Mutations at the interface of a nanobody with a streptococcal HicB antitoxin

The nanobody covered a surface of strands and adjoining loops on a Streptococcus HicB family antitoxin, part of a type II toxin-antitoxin system. All structures and effects described here were computed, and none was measured by experiment.

Target sequence: MVSVEKVYYPAYVIQDSEGGYKAYLPDFGNDCIASSNNLQETVKGAREALHTCIFKHAQQGNKLPKPYTGTPLTTGLLVEIDVWLEPIIDRANMQAVNKNTTAPRWLIRLAEEKGINFSEVLQAALKQELGITNYIPRAIFDDEDSKGE

Starting nanobody: QVQLVESGGGLVQAGDSLRVSCAGSGFFSDMLSLGWFRQAPGKEREFVASIDLFGRTKYADSVRGRFTISRDNAESMMYLQMNSLKPEDTAVYYCAATDDGSFSGSSGSSKTYWGQGTQVTVSS

Modelled complex:
């Protein structure tokens, strides 16, 4: 059974003097902000922004920040946004591509008789040749404690 | 629509302390990031310190350990406490506020607001 991590990232929603709303995601940069004149739409926008920012971080090979746990200087509304990280990261990092290859007929026949999954064997062999033990890093967060031993 | 006014600059001697203040209006207390920049004569404006809505601070290496930034959202104020001042700290100090943590003022959805500056002079 694959372990699936569900994490929560805070969003802080602040109402401006014009009656509109802005949502700030302290764990992500300037590109991860939502705004709307409606609170419900602002929270929905914050969720969409969070998913997009996680996807972009993973696509760029950047580690994700740990969720903010401090006390902000604002009295804005805290909304904890739950997210399943692995589906997002899998989409960003594991885009499969076709690679046409050939092998001797006797080898292909034996592999087929044993029910070998060529894609899985190819990936495992490539990881071994590259010295990679896991294509998706075990440490999803930007954490100095992620020494893998 | 944010207006920023610096105060508290002046002439001090090396080794002294000085606190400069930035009073903001409008949406100042709701701006994601507040910061201080400085510009010496004939030089480019340089980053000094910043503080965001979550209390996270950043400092230029040249001032780390000597300067402390703080914000008081209830009073719409930001402060820079400058200790152990050196002659090379002599500059016009500008406060800045931005909606997204970037002080570049780049085109797009973000805008940076600047004050008019306050002169800090440190004599040896």
């Amino acid at each position: 059974m694959v372990s699936v991590e569900k994490v929560y990232y805070p969003a802080y929603v602040i109402q401006d003097s014009e009656g509109g709303y802005k949502a700030y995601l302290p764990d992500f940069g300037n590109d991860c902000i939502a705004s709307s004149n409606n609170l419900q739409e602002t929270v929905k926008g914050a969720r969409e922004a969070l998913h997009t920012c996680i996807f972009k971080h993973a696509q760029q090979g950047n580690k994700l920040p740990k969720p903010y746990t401090g006390t902000p200087l604002t009295t804005g509304l805290l909304v904890e946004i739950d997210v399943w990280l692995e589906p997002i990261i899998d989409r960003a990092n594991m885009q499969a591509v076709n690679k046409n290859t050939t092998a001797p007929r006797w080898l292909i026949r034996l592999a087929e008789e044993k029910g070998i999954n060529f894609s899985e064997v190819l990936q495992a062999a490539l990881k071994q040749e590259l010295g990679i033990t896991n294509y998706i890093p075990r440490a999803i967060f930007d954490d100095e404690d992620s020494k893998g031993e | 629509q944010v207006q920023l006014v610096e105060s508290g600059g002046g002439l001090v001697q090396a080794g002294d302390s000085l606190r400069v203040s930035c009073a903001g209006s409008g949406f100042f207390s709701d701006m994601l990031s507040l910061g201080w920049f400085r510009q010496a004569p004939g030089k480019e404006r340089e980053f000094v310190a910043s503080i965001d809505l979550f209390g996270r601070t950043k400092y230029a290496d040249s001032v780390r350990g000597r300067f402390t930034i703080s914000r008081d959202n209830a009073e719409s104020m930001m402060y820079l406490q400058m200790n152990s001042l050196k002659p090379e700290d002599t500059a016009v100090y500008y406060c800045a506020a931005t909606d997204d943590g970037s002080f570049s003022g780049s085109s797009g959805s973000s805008k940076t607001y600047w004050g008019q500056g306050t002169q800090v002079t440190v004599s040896s």

Residues are numbered sequentially along each chain, not by an antibody scheme. All mutations were in the binder, and each mutant was built on and compared with the best design so far.

(1) Predicted annotation for F27L/F54P/G55E: affinity-reducing. Binder Phe27 in CDR1 had rested on target Ser17. In CDR2, Phe54 had packed against target Tyr12, Tyr24, Pro26, Tyr68 and Pro72, while Gly55 grazed target Leu73. The mutant could not be placed confidently. Losing the ring at 54 was a plausible cause, but the mutations were not separated.

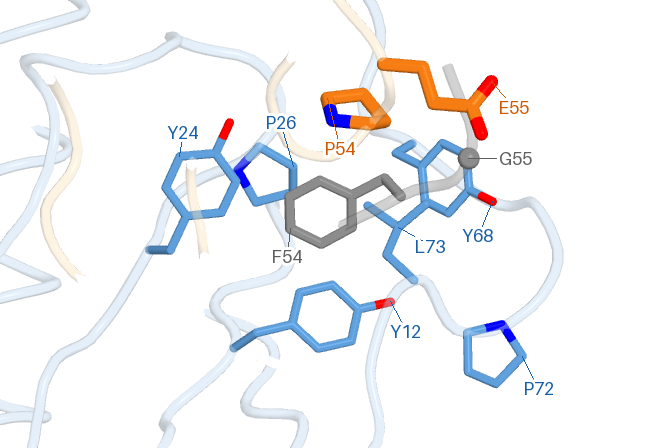
F54P/G55E near target Tyr12, Tyr24, Pro26, Tyr68, Pro72 and Leu73, with old side chains gray, new ones orange and target residues blue. The close-ups each come from a single predicted structure, whose polar contacts are dashed; the text counts only contacts that most of the models share.

(2) Computationally, the binder carrying L32V/S102Y bound comparably to the best design so far. Valine kept the CDR1 contact with target Tyr24. In CDR3, where Ser102 had only brushed target Asn30, tyrosine packed against target Gly29, Asn30 and Ile33 and made a backbone hydrogen bond to Asn30. The added contacts brought no net gain, and the pair was not kept.

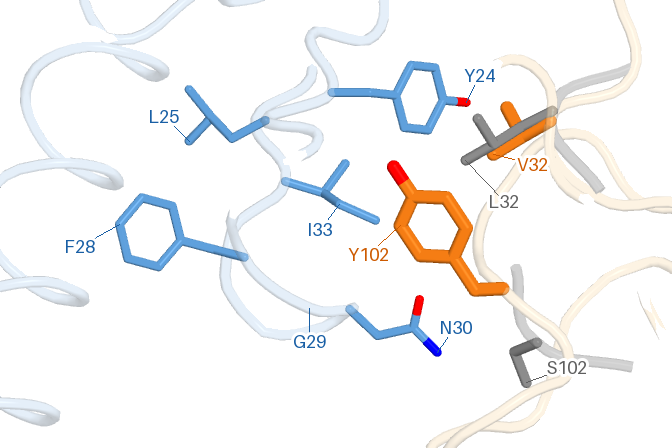
L32V/S102Y near target Tyr24, Gly29, Asn30 and Ile33, with the old binder laid onto the new pose.

(3) F27H/G55F/D100L was expected to weaken binding. It put a more polar ring against target Ser17 and large hydrophobic groups where Gly55 and CDR3 Asp100 had skimmed target Leu73 and Ile33, respectively. No reliable pose emerged, and no single mutation could be blamed.

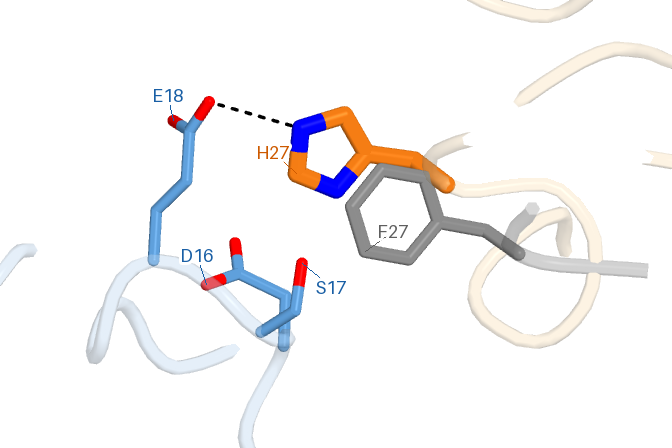
F27H near target Asp16, Ser17 and Glu18.

(4) D100N was annotated as affinity-reducing in the model. Asp100 had made only marginal contact with target Ile33, yet exchanging its carboxylate for an amide left the pose uncertain. The contacts did not explain this.

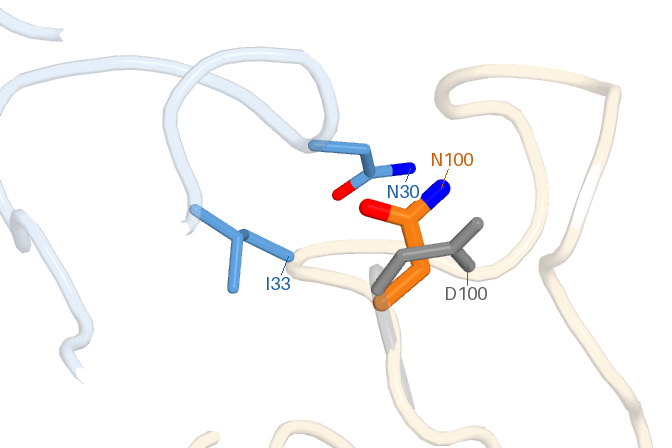
D100N near target Asn30 and Ile33, laid onto the earlier pose.

(5) In the computation, D30Y/F54N compared unfavorably with the best design so far. Binder Asp30 in CDR1 had packed on target Ile14, and Phe54 had lain among the target's tyrosines and prolines. The mutant had no dependable pose. A small, polar asparagine probably suited that ring-lined patch poorly.

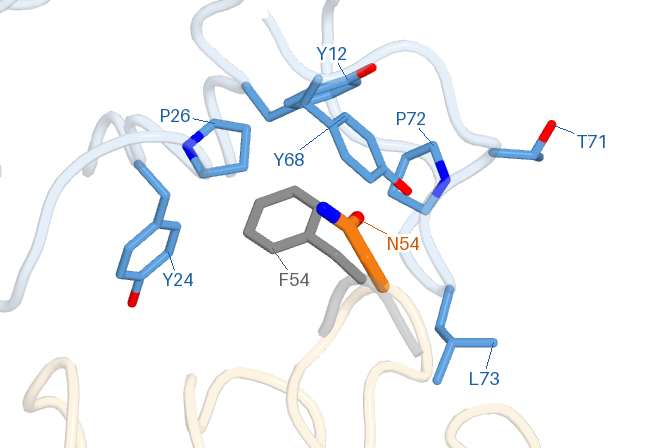
F54N near target Tyr12, Tyr24, Pro26, Tyr68 and Pro72, laid onto the earlier pose.

(6) D30Y alone was expected to leave binding about as it was. Tyrosine packed on target Ile14 as aspartate had, and was not kept. Its tolerance here pointed to F54N as the likelier cause of the preceding loss.

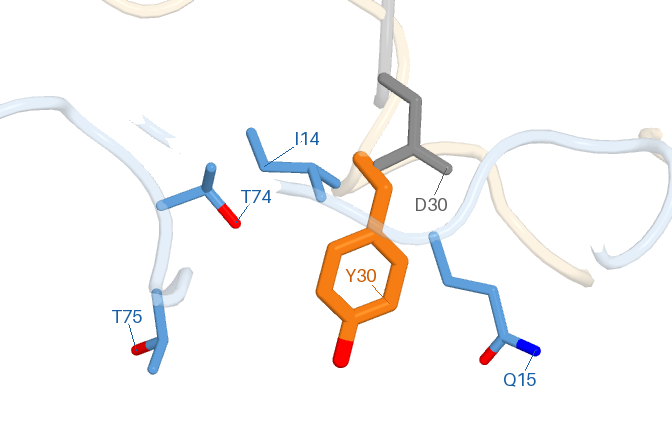
D30Y near target Ile14, Gln15, Thr74 and Thr75.

(7) Predicted annotation for L53F: affinity-reducing. Binder Leu53 in CDR2 had packed on target Tyr24 and Thr74 and formed a backbone-to-backbone hydrogen bond with target Leu73. With phenylalanine, no confident arrangement was found. The ring may have been too bulky to let the backbones pair.

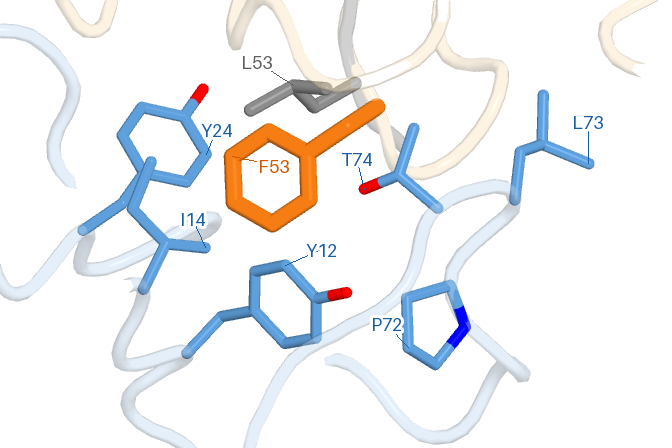
L53F near target Tyr24, Leu73 and Thr74.

(8) Computationally, the L53I mutant bound less favorably than the best design so far, and its placement was also uncertain. Isoleucine matches leucine in size but branches closer to the backbone. Together with L53F, this suggested that the site beside target Tyr24 and Thr74 required a particular shape as well as hydrophobicity.

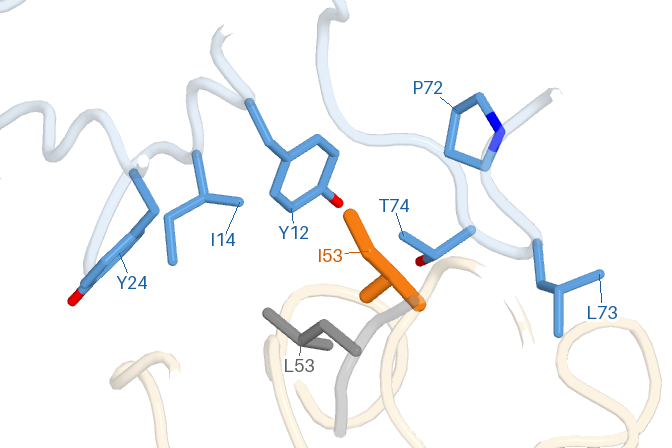
L53I near target Tyr24, Leu73 and Thr74.

(9) G55D/R56K was expected to weaken binding. Binder Arg56 in CDR2 had hydrogen-bonded to the backbone of target Pro26, and the mutant lacked a reliable pose. Lysine may have failed to reproduce that bond, or aspartate may have been unwelcome beside the hydrophobic target Leu73.

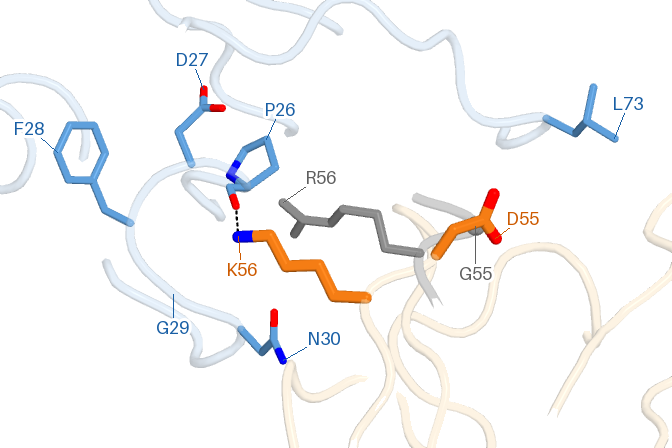
G55D/R56K near target Pro26, Asp27 and Leu73.

(10) The computed annotation for F54L was affinity-reducing. Leucine remained hydrophobic, but the mutant could not be docked with confidence. This isolated change suggested that the target's tyrosine and proline patch favored a broad aromatic ring, consistent with the mutants containing F54P and F54N.

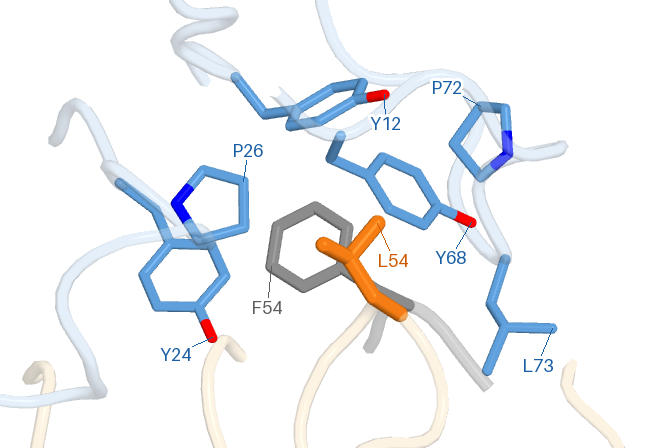
F54L near target Tyr12, Tyr24, Pro26, Tyr68 and Pro72.

(11) The modelled D52L mutant compared unfavorably with the best design so far. Binder Asp52 had scarcely reached target Leu73, so direct contacts did not account for the uncertain pose that followed. The aspartate may instead have helped to shape CDR2.

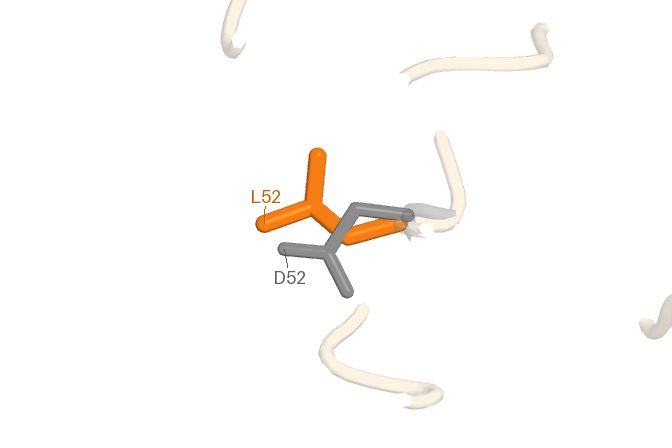
D52L laid onto the earlier pose, with no target residue close enough to be drawn.

(12) L32M was expected to improve binding. Methionine packed on target Tyr24, as leucine and valine had, so the contacts alone did not explain the gain. Its longer, flexible, sulfur-containing side chain may have fitted the aromatic ring better. The mutation was carried forward.

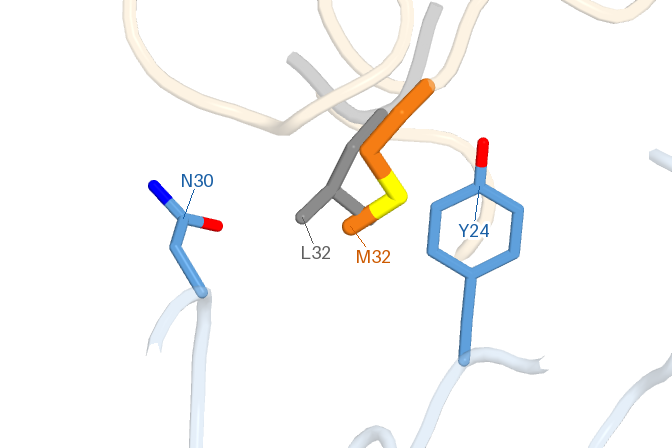
L32M near target Tyr24 and Asn30.

(13) Predicted annotation for D99E/G101F: affinity-enhancing. In CDR3, Glu99 lost the salt bridge that Asp99 had made with target Lys22 and approached the like-charged target Asp16. However, it kept the packing on Lys22 and a backbone hydrogen bond to target Tyr24, and gained a bond to the backbone of target Ser17. Phe101 retained glycine's backbone bond to target Asn30 and added packing on target Tyr24, Pro26, Gly29, Asn30 and Ile33. Covering that largely nonpolar surface probably helped, although neither mutation was tested alone. Both were kept.

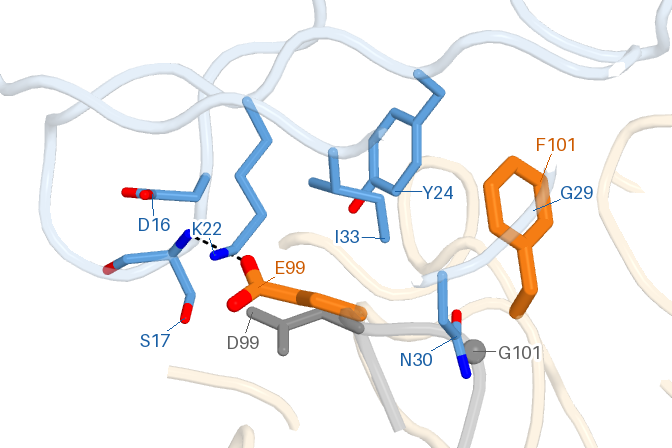
D99E/G101F near target Asp16, Ser17, Lys22, Tyr24, Gly29, Asn30 and Ile33.

(14) Computationally, the binder carrying D30E/D52E bound far less favorably than the best design so far. Both mutations lengthened an acidic side chain, one on target Ile14 and one barely reaching target Leu73, and no credible pose resulted. Since position 30 had accepted tyrosine while position 52 had not accepted leucine, D52E was the more suspect, though unproven, cause.

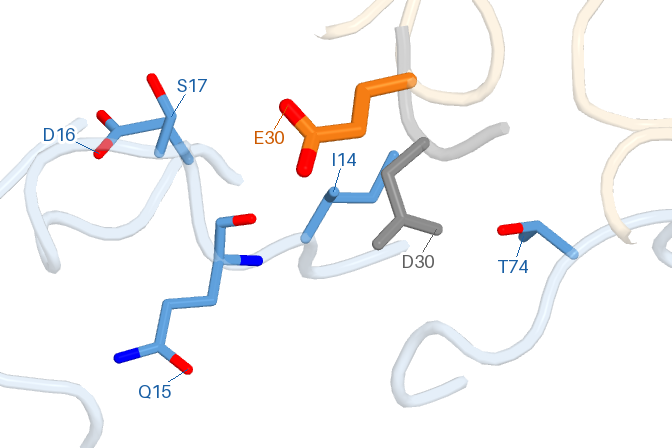
D30E near target Ile14, Gln15, Asp16 and Ser17.

(15) S110R was expected to leave binding essentially unchanged. Binder Ser110 in CDR3 had brushed target Lys22, and arginine made no lasting contact with the target. The position appeared peripheral, and serine was retained.

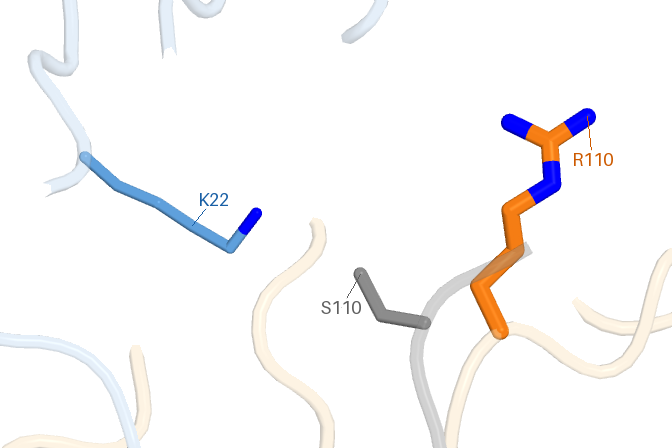
S110R near target Lys22.

(16) S102N was annotated as affinity-enhancing in the model. By this stage binder Ser102 hydrogen-bonded to target Asn30, and asparagine did the same. An amide may have offered better reach or geometry, but the contacts showed no difference. The mutation was carried forward.

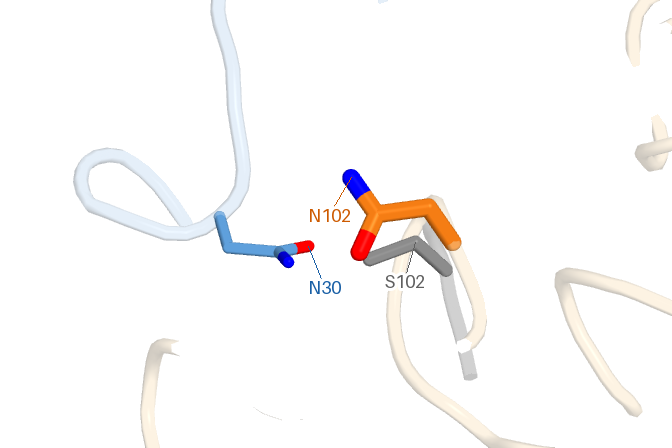
S102N near target Asn30.

(17) In the computation, D30N/G55V/D100S compared favorably with the best design so far. Binder Asn30 still packed on target Ile14 and added a hydrogen bond to the backbone of target Gln15, plausibly because an amide can donate a hydrogen where a carboxylate cannot. Val55 packed on target Leu73, which Gly55 had not steadily touched, while binder Leu53 lost its packing on that residue. Ser100 only grazed target Asn30 and Ile33, whereas Asp100 had packed on Asn30. All three mutations were kept, with their shares of the gain unresolved.

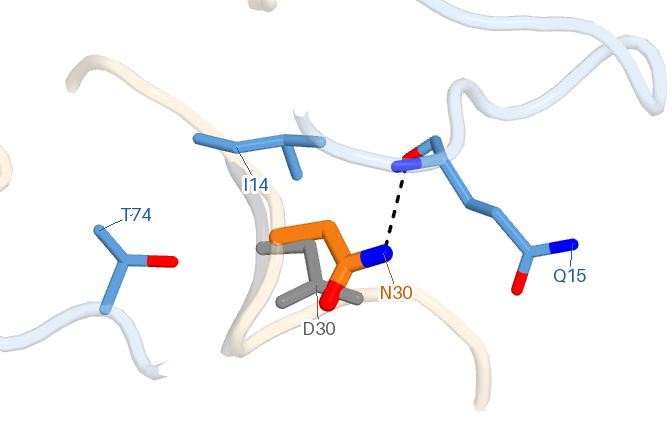
D30N near target Ile14, Gln15 and Thr74.

(18) N30D/L53E/F101Y was expected to weaken binding greatly. Binder Asp30 lost the bond to target Gln15 and only skimmed target Ile14 and Thr75. Glu53 made no steady contact, giving up the backbone bond to target Leu73 and the packing on Thr74. Tyr101 held on to target Asn30 and Ile33 but lost Tyr24, Pro26 and Gly29. Added charge and polarity at largely nonpolar sites probably contributed, but all three loops had changed at once. The mutant was discarded.

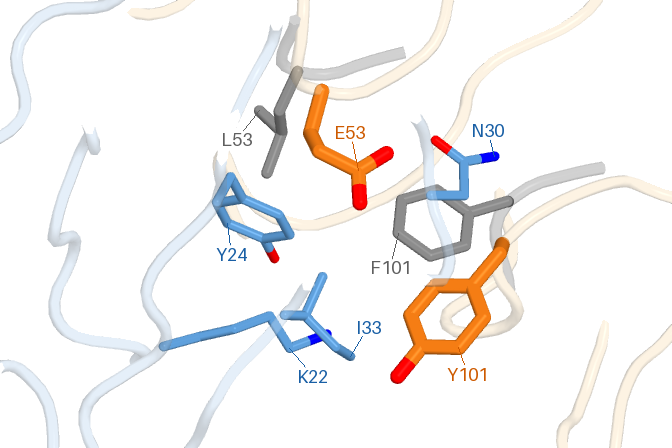
L53E/F101Y near target Lys22, Tyr24, Asn30 and Ile33, with the old binder laid onto the new pose.

The best design overall was mutant 17, carrying D30N/L32M/G55V/D99E/D100S/G101F/S102N. It was predicted to bind far better than the starting nanobody, with a confidently modelled interface.

Final sequence: QVQLVESGGGLVQAGDSLRVSCAGSGFFSNMMSLGWFRQAPGKEREFVASIDLFVRTKYADSVRGRFTISRDNAESMMYLQMNSLKPEDTAVYYCAATESFNFSGSSGSSKTYWGQGTQVTVSS

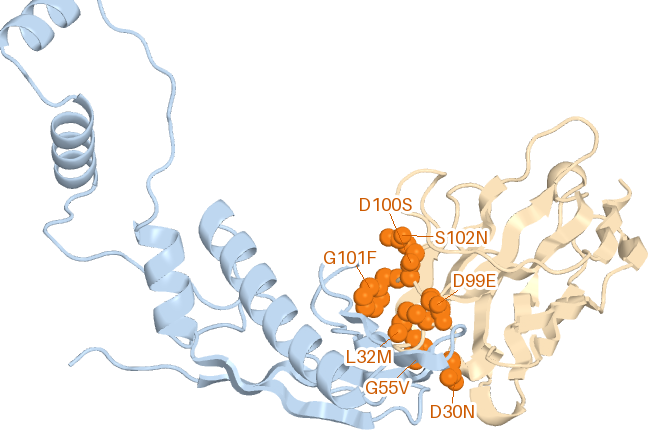
The final complex, with the target pale blue, the binder pale orange and side chains that differ from the start shown as orange spheres.

For this target, the predictions favored a hydrophobic core built on binder Leu53, paired by its backbone with target Leu73, and Phe54, set among target Tyr12, Pro26, Tyr68 and Pro72. They also favored methionine at binder position 32 against target Tyr24 and, within combined mutations, phenylalanine at 101 over the target surface from Tyr24 to Ile33 and valine at 55 on target Leu73.

Around that core, the preferred design used hydrogen-bonding side chains: binder Asn30 to the backbone of target Gln15, Arg56 to the backbone of target Pro26, Glu99 to target Ser17, and Asn102 to target Asn30. The salt bridge to target Lys22 appeared dispensable. The predictions argued against reshaping or charging binder position 53, removing the aromatic ring at 54, or replacing Asp52, since every mutant containing such a change fared worse.